# Redesigning an antibody Fv against a cold-shock protein

The target was a bacterial cold-shock protein, from a family known to bind single-stranded nucleic acids.

Target sequence: MSEGTIKRITDKGFGFISTGGPKDLFFHSSALVGVRFEELNEGQKVSYDEGQGPKGPRAENVKPVG

Starting Fv: VH: QVQLQQSGAELVRPGTSVKMSCKAAGYTFTSYDMGWIKQRPGHGLEWIGDIDPVDGTTNYNEKFKVKATLTADTSSVTAYMQLSSLTSEDSAIYYCTRLFFEAFEYWGQGTLVTVSA VL: DIVMTQSPSSLAMSVGQKVTLSCKSSQSAYDEDRLVDGLAWYQQKPGQSPKMLVYFADVRSSGVPDRFIGSGSGTDFTLTISSVQAEDLADYFCQQFGGYTSTFGAGTKLELK

Predicted starting complex, target first:
């Protein structure tokens, strides 16, 4: 479990988490736990698991922190 | 600041091989896959394949699986493509490109290969 | 194999006009692992390497002017240039990457009248 900051939210139900690394981590709204996509704000802190799909890394189990 | 510097133009004969290079700068080479794209005048763009520079894992377009061989050398920060059994159809500009997901975010300047008898 | 069909093949426009470029995929470009459309748009000016404008159908790449607007889903995609500038003279290519292969369209040549 890692923590990051919502960097970008799109109108198509996906976004990016700033992890402190060189690249932002993709997430889809289906990875959210206990929060609706419309309730997220850019700059909001979240916890997440770093997942691996057949096509590369993504965030899973994305939850607000606090 | 990301830069991909490709080797110079090649004039080669049919039936031979050519190996071109793509030297990366301005980013962590091991963090991103490197792709290769063929462009012939009037034929648009064709994806050849890509390589993970960490372990050498490749993903090829089936059309190029026998034609092209991709390698990478982390110590020299350089990706390579070798084309074998050259024919006139291999005359093209070849780009290396850094992947962003499976899209192509940064491109080298291209290497012109001319296959001539 | 997935075929990408771009239309028109070429067009001539005046500065300030709205341009709409079409890209149609023979199979869905939807990426079932990421749950987004795996579709990108590229600009290639004469004598230059291609430059990525848009990825995931409608997300503008860093530094790309707001006039470039990607849209569409599934098999039907559009790149709109809301007010063409002189520097937009180029070939425009779409690329699908929704599965495990990449396929490009043949391109649209944009010329300035």

The site included the target's strand residues Phe14, Phe16, Phe26, His28 and Arg58, and its loop residues Lys12, Lys23, Pro54 and Lys55. Numbering runs sequentially along each chain; binder residues are marked VH or VL, and unmarked residues are the target's.

All structures and binding outcomes here were predicted, and none was measured. Each mutant was made from, and compared with, the best design so far.

## VL D33N+L35V

In CDR-L1, VL Asp33 lay against Pro54 and hydrogen-bonded through its backbone to Arg58, while VL Leu35 packed and hydrogen-bonded with His28. The replacements were predicted to disfavor complex formation and were dropped. No reliable pose emerged; losing charge near Arg58 or reach toward His28 could have been responsible.

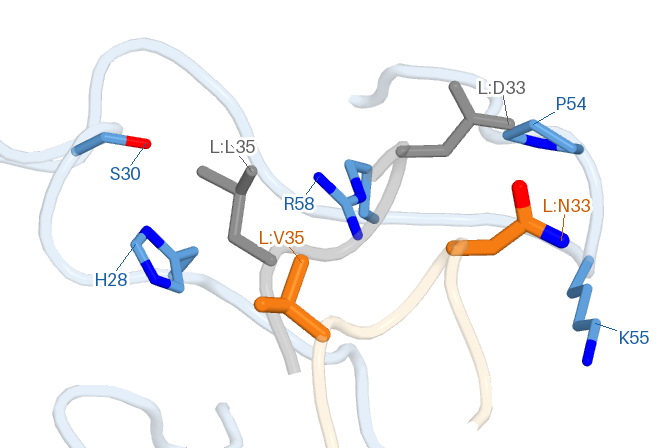
VL D33N+L35V near His28, Pro54 and Arg58, with old side chains gray, new ones orange and target residues blue. In every panel, a dashed line is a polar contact in that particular model; the text counts only contacts that most of the models share.

## VL D31N

VL Asp31, also in CDR-L1, packed against Lys55 and formed a salt bridge with it. The mutant was predicted to bind more loosely and was rejected. Its placement was uncertain. Asparagine is similar in shape but neutral, suggesting that the charge mattered.

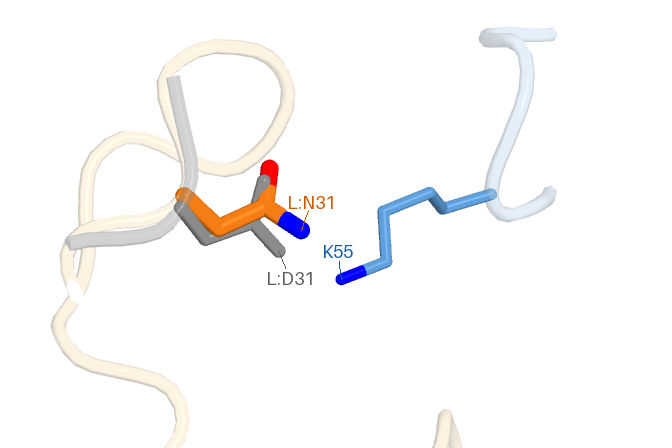
VL D31N, overlaid on the earlier pose, beside Lys55.

## VL V36T+D37T

VL Val36 rested on Phe14 and Phe26, while VL Asp37 only grazed Lys12. The pair was a predicted regression and was discarded. The complex could not be modelled confidently. A hydroxyl may suit this aromatic surface poorly, although neither replacement was tested alone.

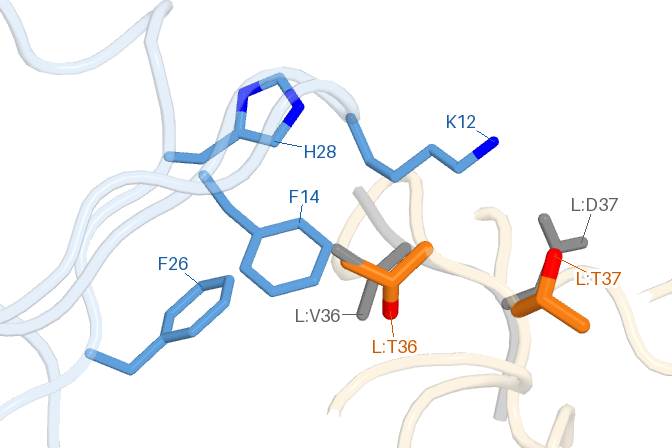
VL V36T+D37T near Lys12, Phe14 and Phe26.

## VL R34L+F56W

VL Arg34 packed against Phe26 and Lys55, hydrogen-bonding to the lysine's backbone despite their like charges. In CDR-L2, VL Phe56 contacted Phe14 and Phe26. The mutant underperformed the best design so far in prediction and was set aside. No dependable pose was found. Leucine cannot make that side-chain hydrogen bond, and tryptophan may have crowded the rings.

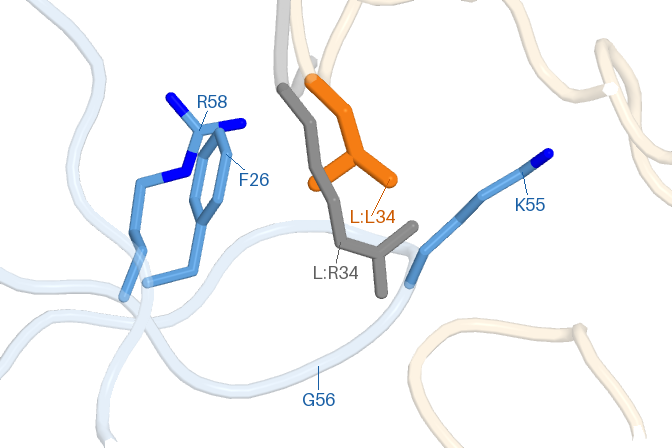
VL R34L beside Phe26 and Lys55.

## VL D33Q+V36F

VL Asp33 contacted Pro54 and Arg58, and VL Val36 contacted Phe14 and Phe26. These replacements likely disfavored complex formation, by prediction, and were not kept. The binding geometry was unresolved, so lost charge and added bulk both remained possible causes.

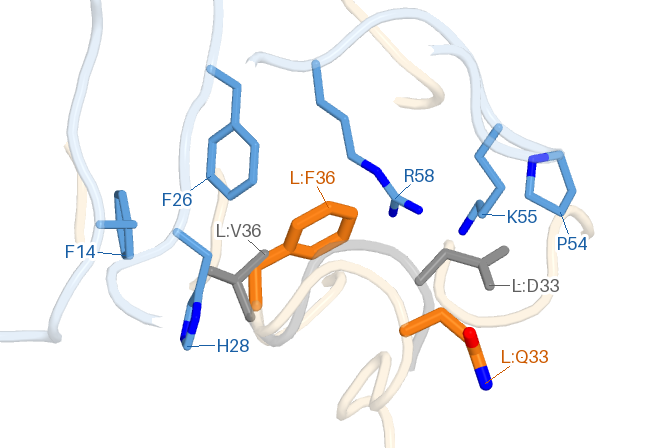
VL D33Q+V36F, overlaid on the earlier pose, near Phe14, Phe26, Pro54 and Arg58.

## VH F100G + VL G98D

VH Phe100, in CDR-H3, had no persistent target contact; VL Gly98, in CDR-L3, hydrogen-bonded through its backbone to Lys55. Predicted binding was looser, and the mutant was rejected. It could not be placed reliably. Adding glycine may have loosened one loop, or removing it may have strained the other.

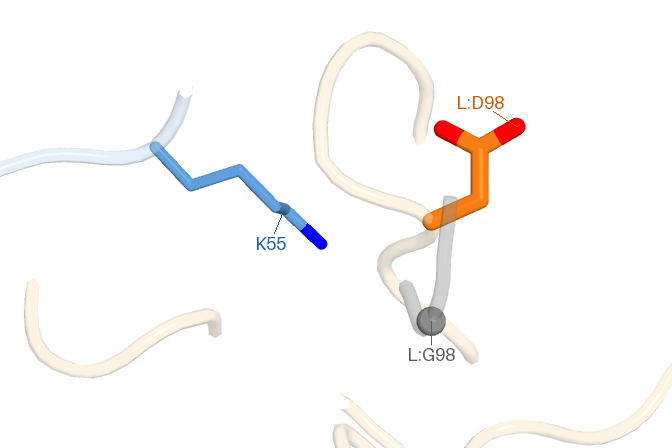
VL G98D, overlaid on the earlier pose, beside Lys55.

## VL D31W

This replacement returned to VL Asp31 and its salt bridge with Lys55. It was a computed regression and was discarded. No trustworthy pose resulted. Tryptophan and asparagine differ greatly in size, so their shared lack of charge was the simplest explanation.

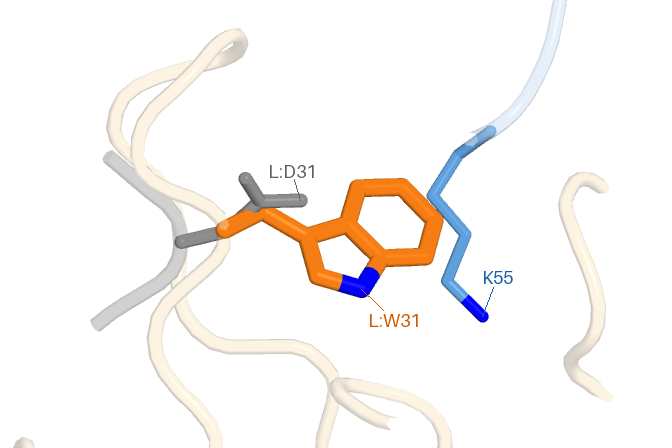
VL D31W beside Lys55.

## VH F100L

VH Phe100 made no lasting contact with the target. The mutant was predicted to outbind the best design so far and took its place. VH Leu100 also lacked steady contacts, but VL Tyr100 gained packing against Lys55. The smaller hydrophobic residue may have acted indirectly, letting neighboring loops settle.

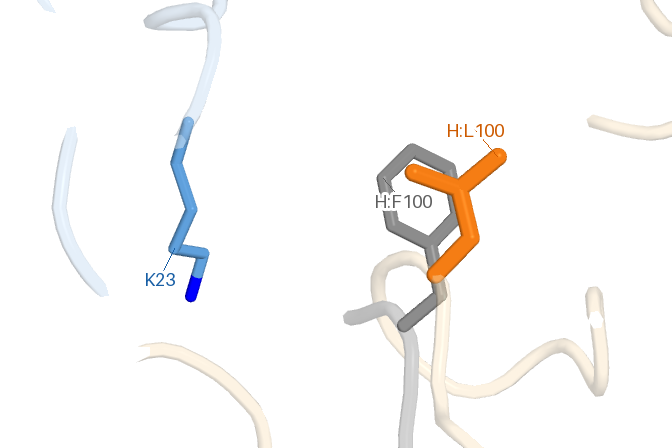
VH F100L with Lys23 nearby.

## VL Y55R+G99P

The framework residue VL Tyr55 packed on Phe16, and the backbone of VL Gly99 hydrogen-bonded to Lys55. The pair was predicted to disfavor complex formation strongly and was dropped. The pose was uncertain. Arginine put charge beside a hydrophobic ring, while proline restricts the backbone and lacks an amide hydrogen; either could have hurt.

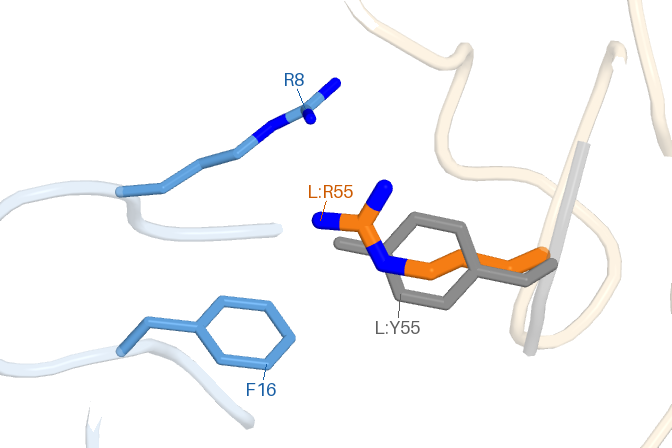
VL Y55R, overlaid on the earlier pose, near Arg8 and Phe16.

## VH S31D + VL R34K

In CDR-H1, VH Ser31 touched Pro22 and hydrogen-bonded through its backbone to Lys23. VL Arg34 contacted Phe26 and Lys55. The mutant was predicted to bind much more loosely and was rejected. No convincing complex emerged. Lysine retains the charge but lacks arginine's flat guanidinium group, which may have been needed for packing and hydrogen bonding.

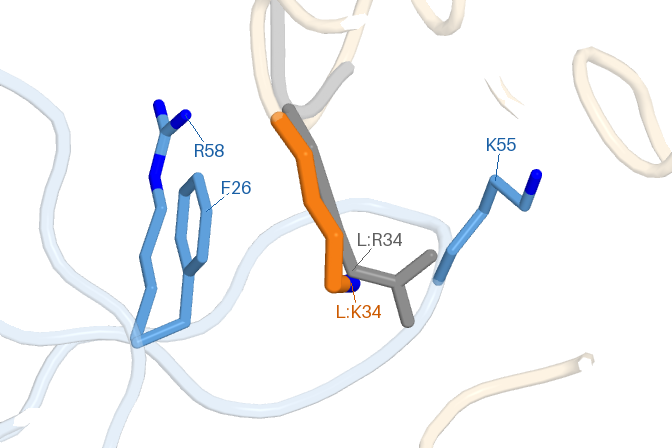
VL R34K near Phe26, Lys55 and Arg58.

## VH S31D + VL Y55F

VH Ser31 contacted Pro22 and Lys23, and VL Tyr55 contacted Phe16. This combination was a predicted improvement and was carried forward. VH Asp31 kept the backbone bond but lost the Pro22 packing, while VL Phe55 stayed on Phe16. Added negative charge near Lys23, or a less polar ring, may have helped. The result also cast suspicion on VL R34K in the preceding mutant.

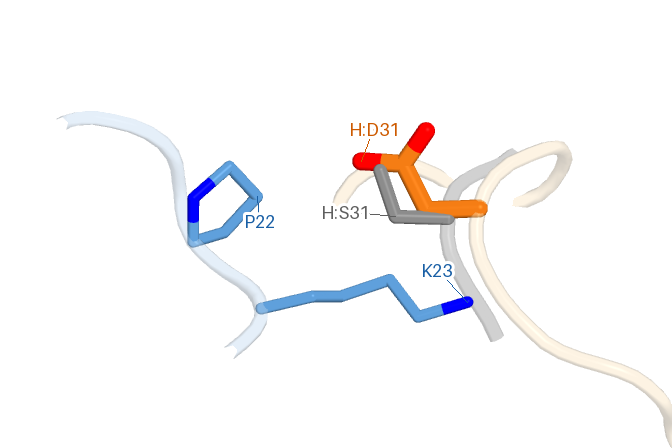
VH S31D beside Pro22 and Lys23.

## VL D58N+R60G

In CDR-L2, VL Asp58 packed against Lys12, and VL Arg60 hydrogen-bonded through its backbone to Arg8. The mutant outperformed the best design so far in prediction and succeeded it. Both contacts survived, and VL Asn58 added a hydrogen bond to Asp11. Each replacement plausibly relieved repulsion, near Asp11 and Arg8 respectively, but their effects were not separated.

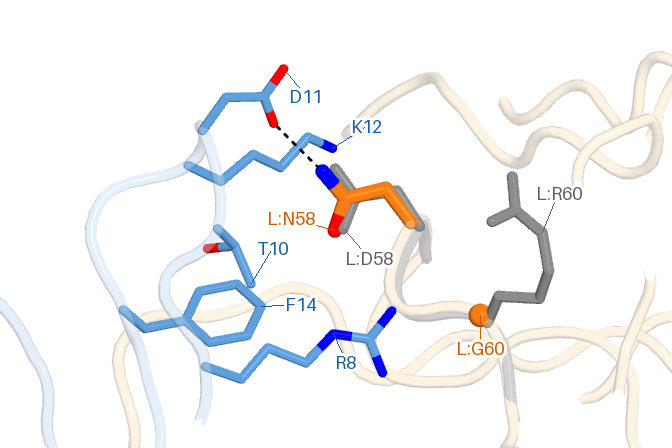
VL D58N+R60G near Arg8, Asp11 and Lys12.

## VL E32D+F97Y

VL Glu32 had no stable target contact, and VL Phe97 hydrogen-bonded through its backbone to Lys55. The replacements were predicted to favor complex formation and were retained. Contacts at both positions were unchanged and did not explain the gain.

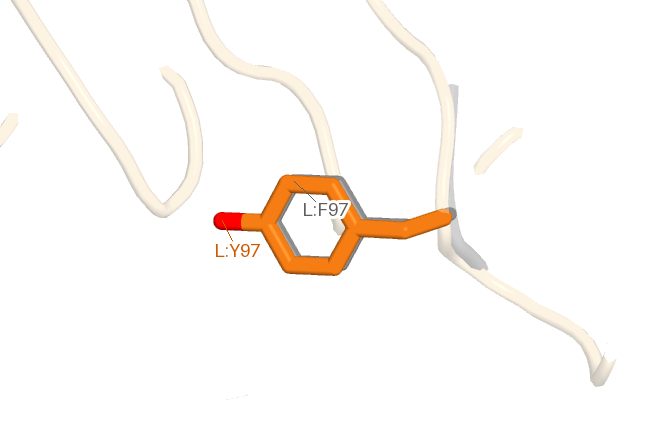
VL F97Y, with no target residue close enough to be drawn.

## VL G98H+Y100Q

VL Gly98 made a backbone hydrogen bond to Lys55, against which VL Tyr100 packed. The mutant was predicted to bind far more loosely and was discarded. Its pose was unreliable. Histidine may have distorted the loop, or glutamine may have been a poor substitute for the aromatic cover over Lys55.

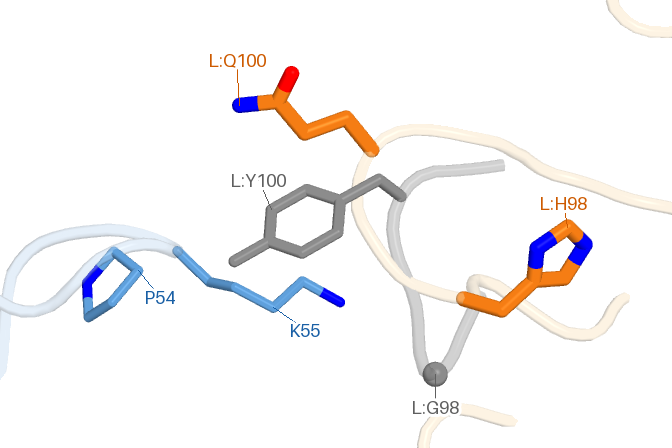
VL G98H+Y100Q, overlaid on the earlier pose, near Pro54 and Lys55.

## VL R34K+G99N

VL Arg34 still contacted Phe26 and Lys55 and now also lay near Arg58; VL Gly99 bonded to Lys55 through its backbone. The pair was a large computed regression and was dropped. No confident placement was obtained. Loss of the guanidinium group was again a candidate, as was loss of glycine's conformational freedom.

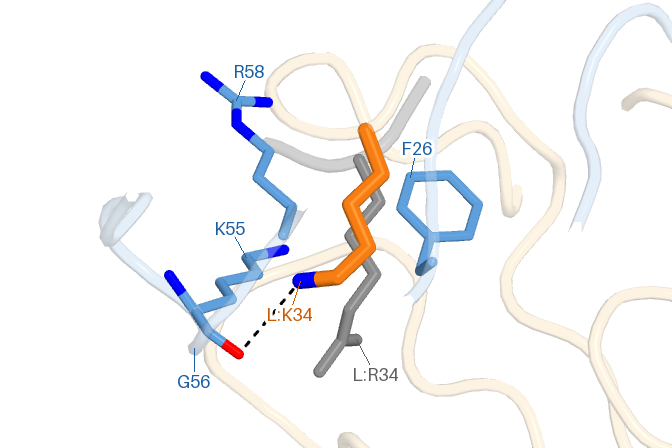
VL R34K near Phe26, Lys55 and Arg58.

## VH Y32I + VL D33W

VH Tyr32 packed on Lys23. VL Asp33 now lay along Gly53, Pro54 and Lys55, hydrogen-bonded to the Lys55 backbone and formed a salt bridge with Arg58. The mutant was predicted to underperform the best design so far and was not kept.

VL Trp33 spread across Gly51 through Lys55 and Arg58 and hydrogen-bonded with Gly56 and Arg58, but the salt bridge was gone. VH Ile32 scarcely reached Lys23, VH Asp31 exchanged its Lys23 bond for Pro22 packing, and VL Tyr100 shifted from Lys55 to Pro54. Broader packing apparently did not offset these losses.

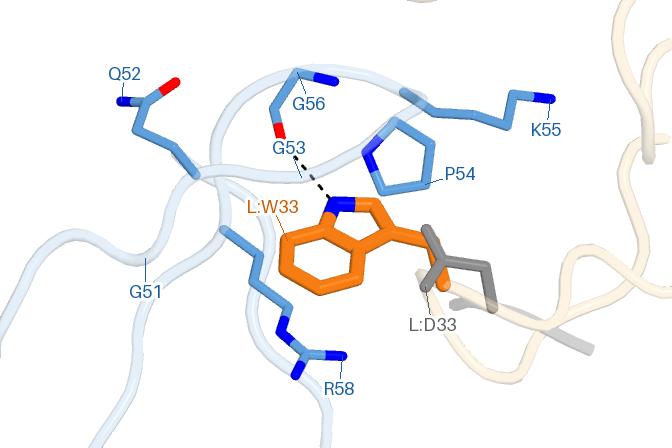
VL D33W beside the Gly51 to Gly56 segment and Arg58.

## The final design

The best design overall carried VH S31D+F100L and VL E32D+Y55F+D58N+R60G+F97Y. Its modelled interface was confident, and it was predicted to bind far better than the starting Fv.

Final sequence: VH: QVQLQQSGAELVRPGTSVKMSCKAAGYTFTDYDMGWIKQRPGHGLEWIGDIDPVDGTTNYNEKFKVKATLTADTSSVTAYMQLSSLTSEDSAIYYCTRLLFEAFEYWGQGTLVTVSA VL: DIVMTQSPSSLAMSVGQKVTLSCKSSQSAYDDDRLVDGLAWYQQKPGQSPKMLVFFANVGSSGVPDRFIGSGSGTDFTLTISSVQAEDLADYFCQQYGGYTSTFGAGTKLELK

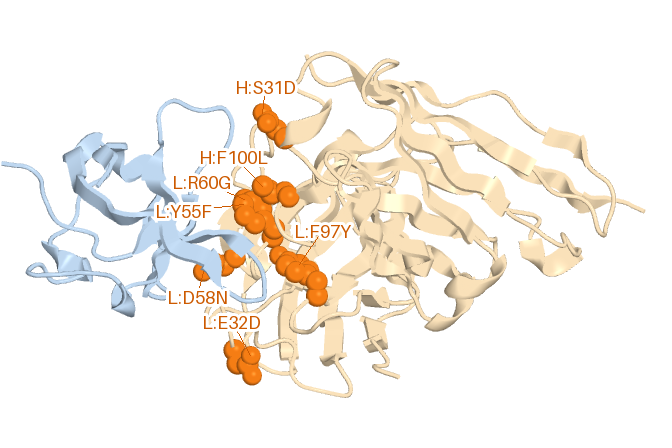
The final complex, with the target pale blue, the binder pale orange and side chains that differ from the start as orange spheres.

## What the target wants from a binder

The predictions favored surrounding Lys55 with acids at VL 31 and VH 102, arginine at VL 34, tyrosine at VL 100 and the backbone of VL 97 to 99. Aspartate at VL 33 paired with Arg58. The aromatic surface of Phe14, Phe16 and Phe26 was covered by phenylalanines at VH 101, VL 55 and VL 56 and valines at VL 36 and VL 59. At the edges, the favored design placed VL Leu35 on His28, VH Tyr32 on Lys23, and neutral residues near Asp11 and Arg8.

The predictions argued against removing the charge at VL 31 or 33, replacing VL Arg34 even with lysine, giving side chains to VL Gly98 or Gly99, and adding polarity or bulk against the aromatic surface. Of these cautions, only the one for VL 31 rested on single replacements; the others were inferred from pairs.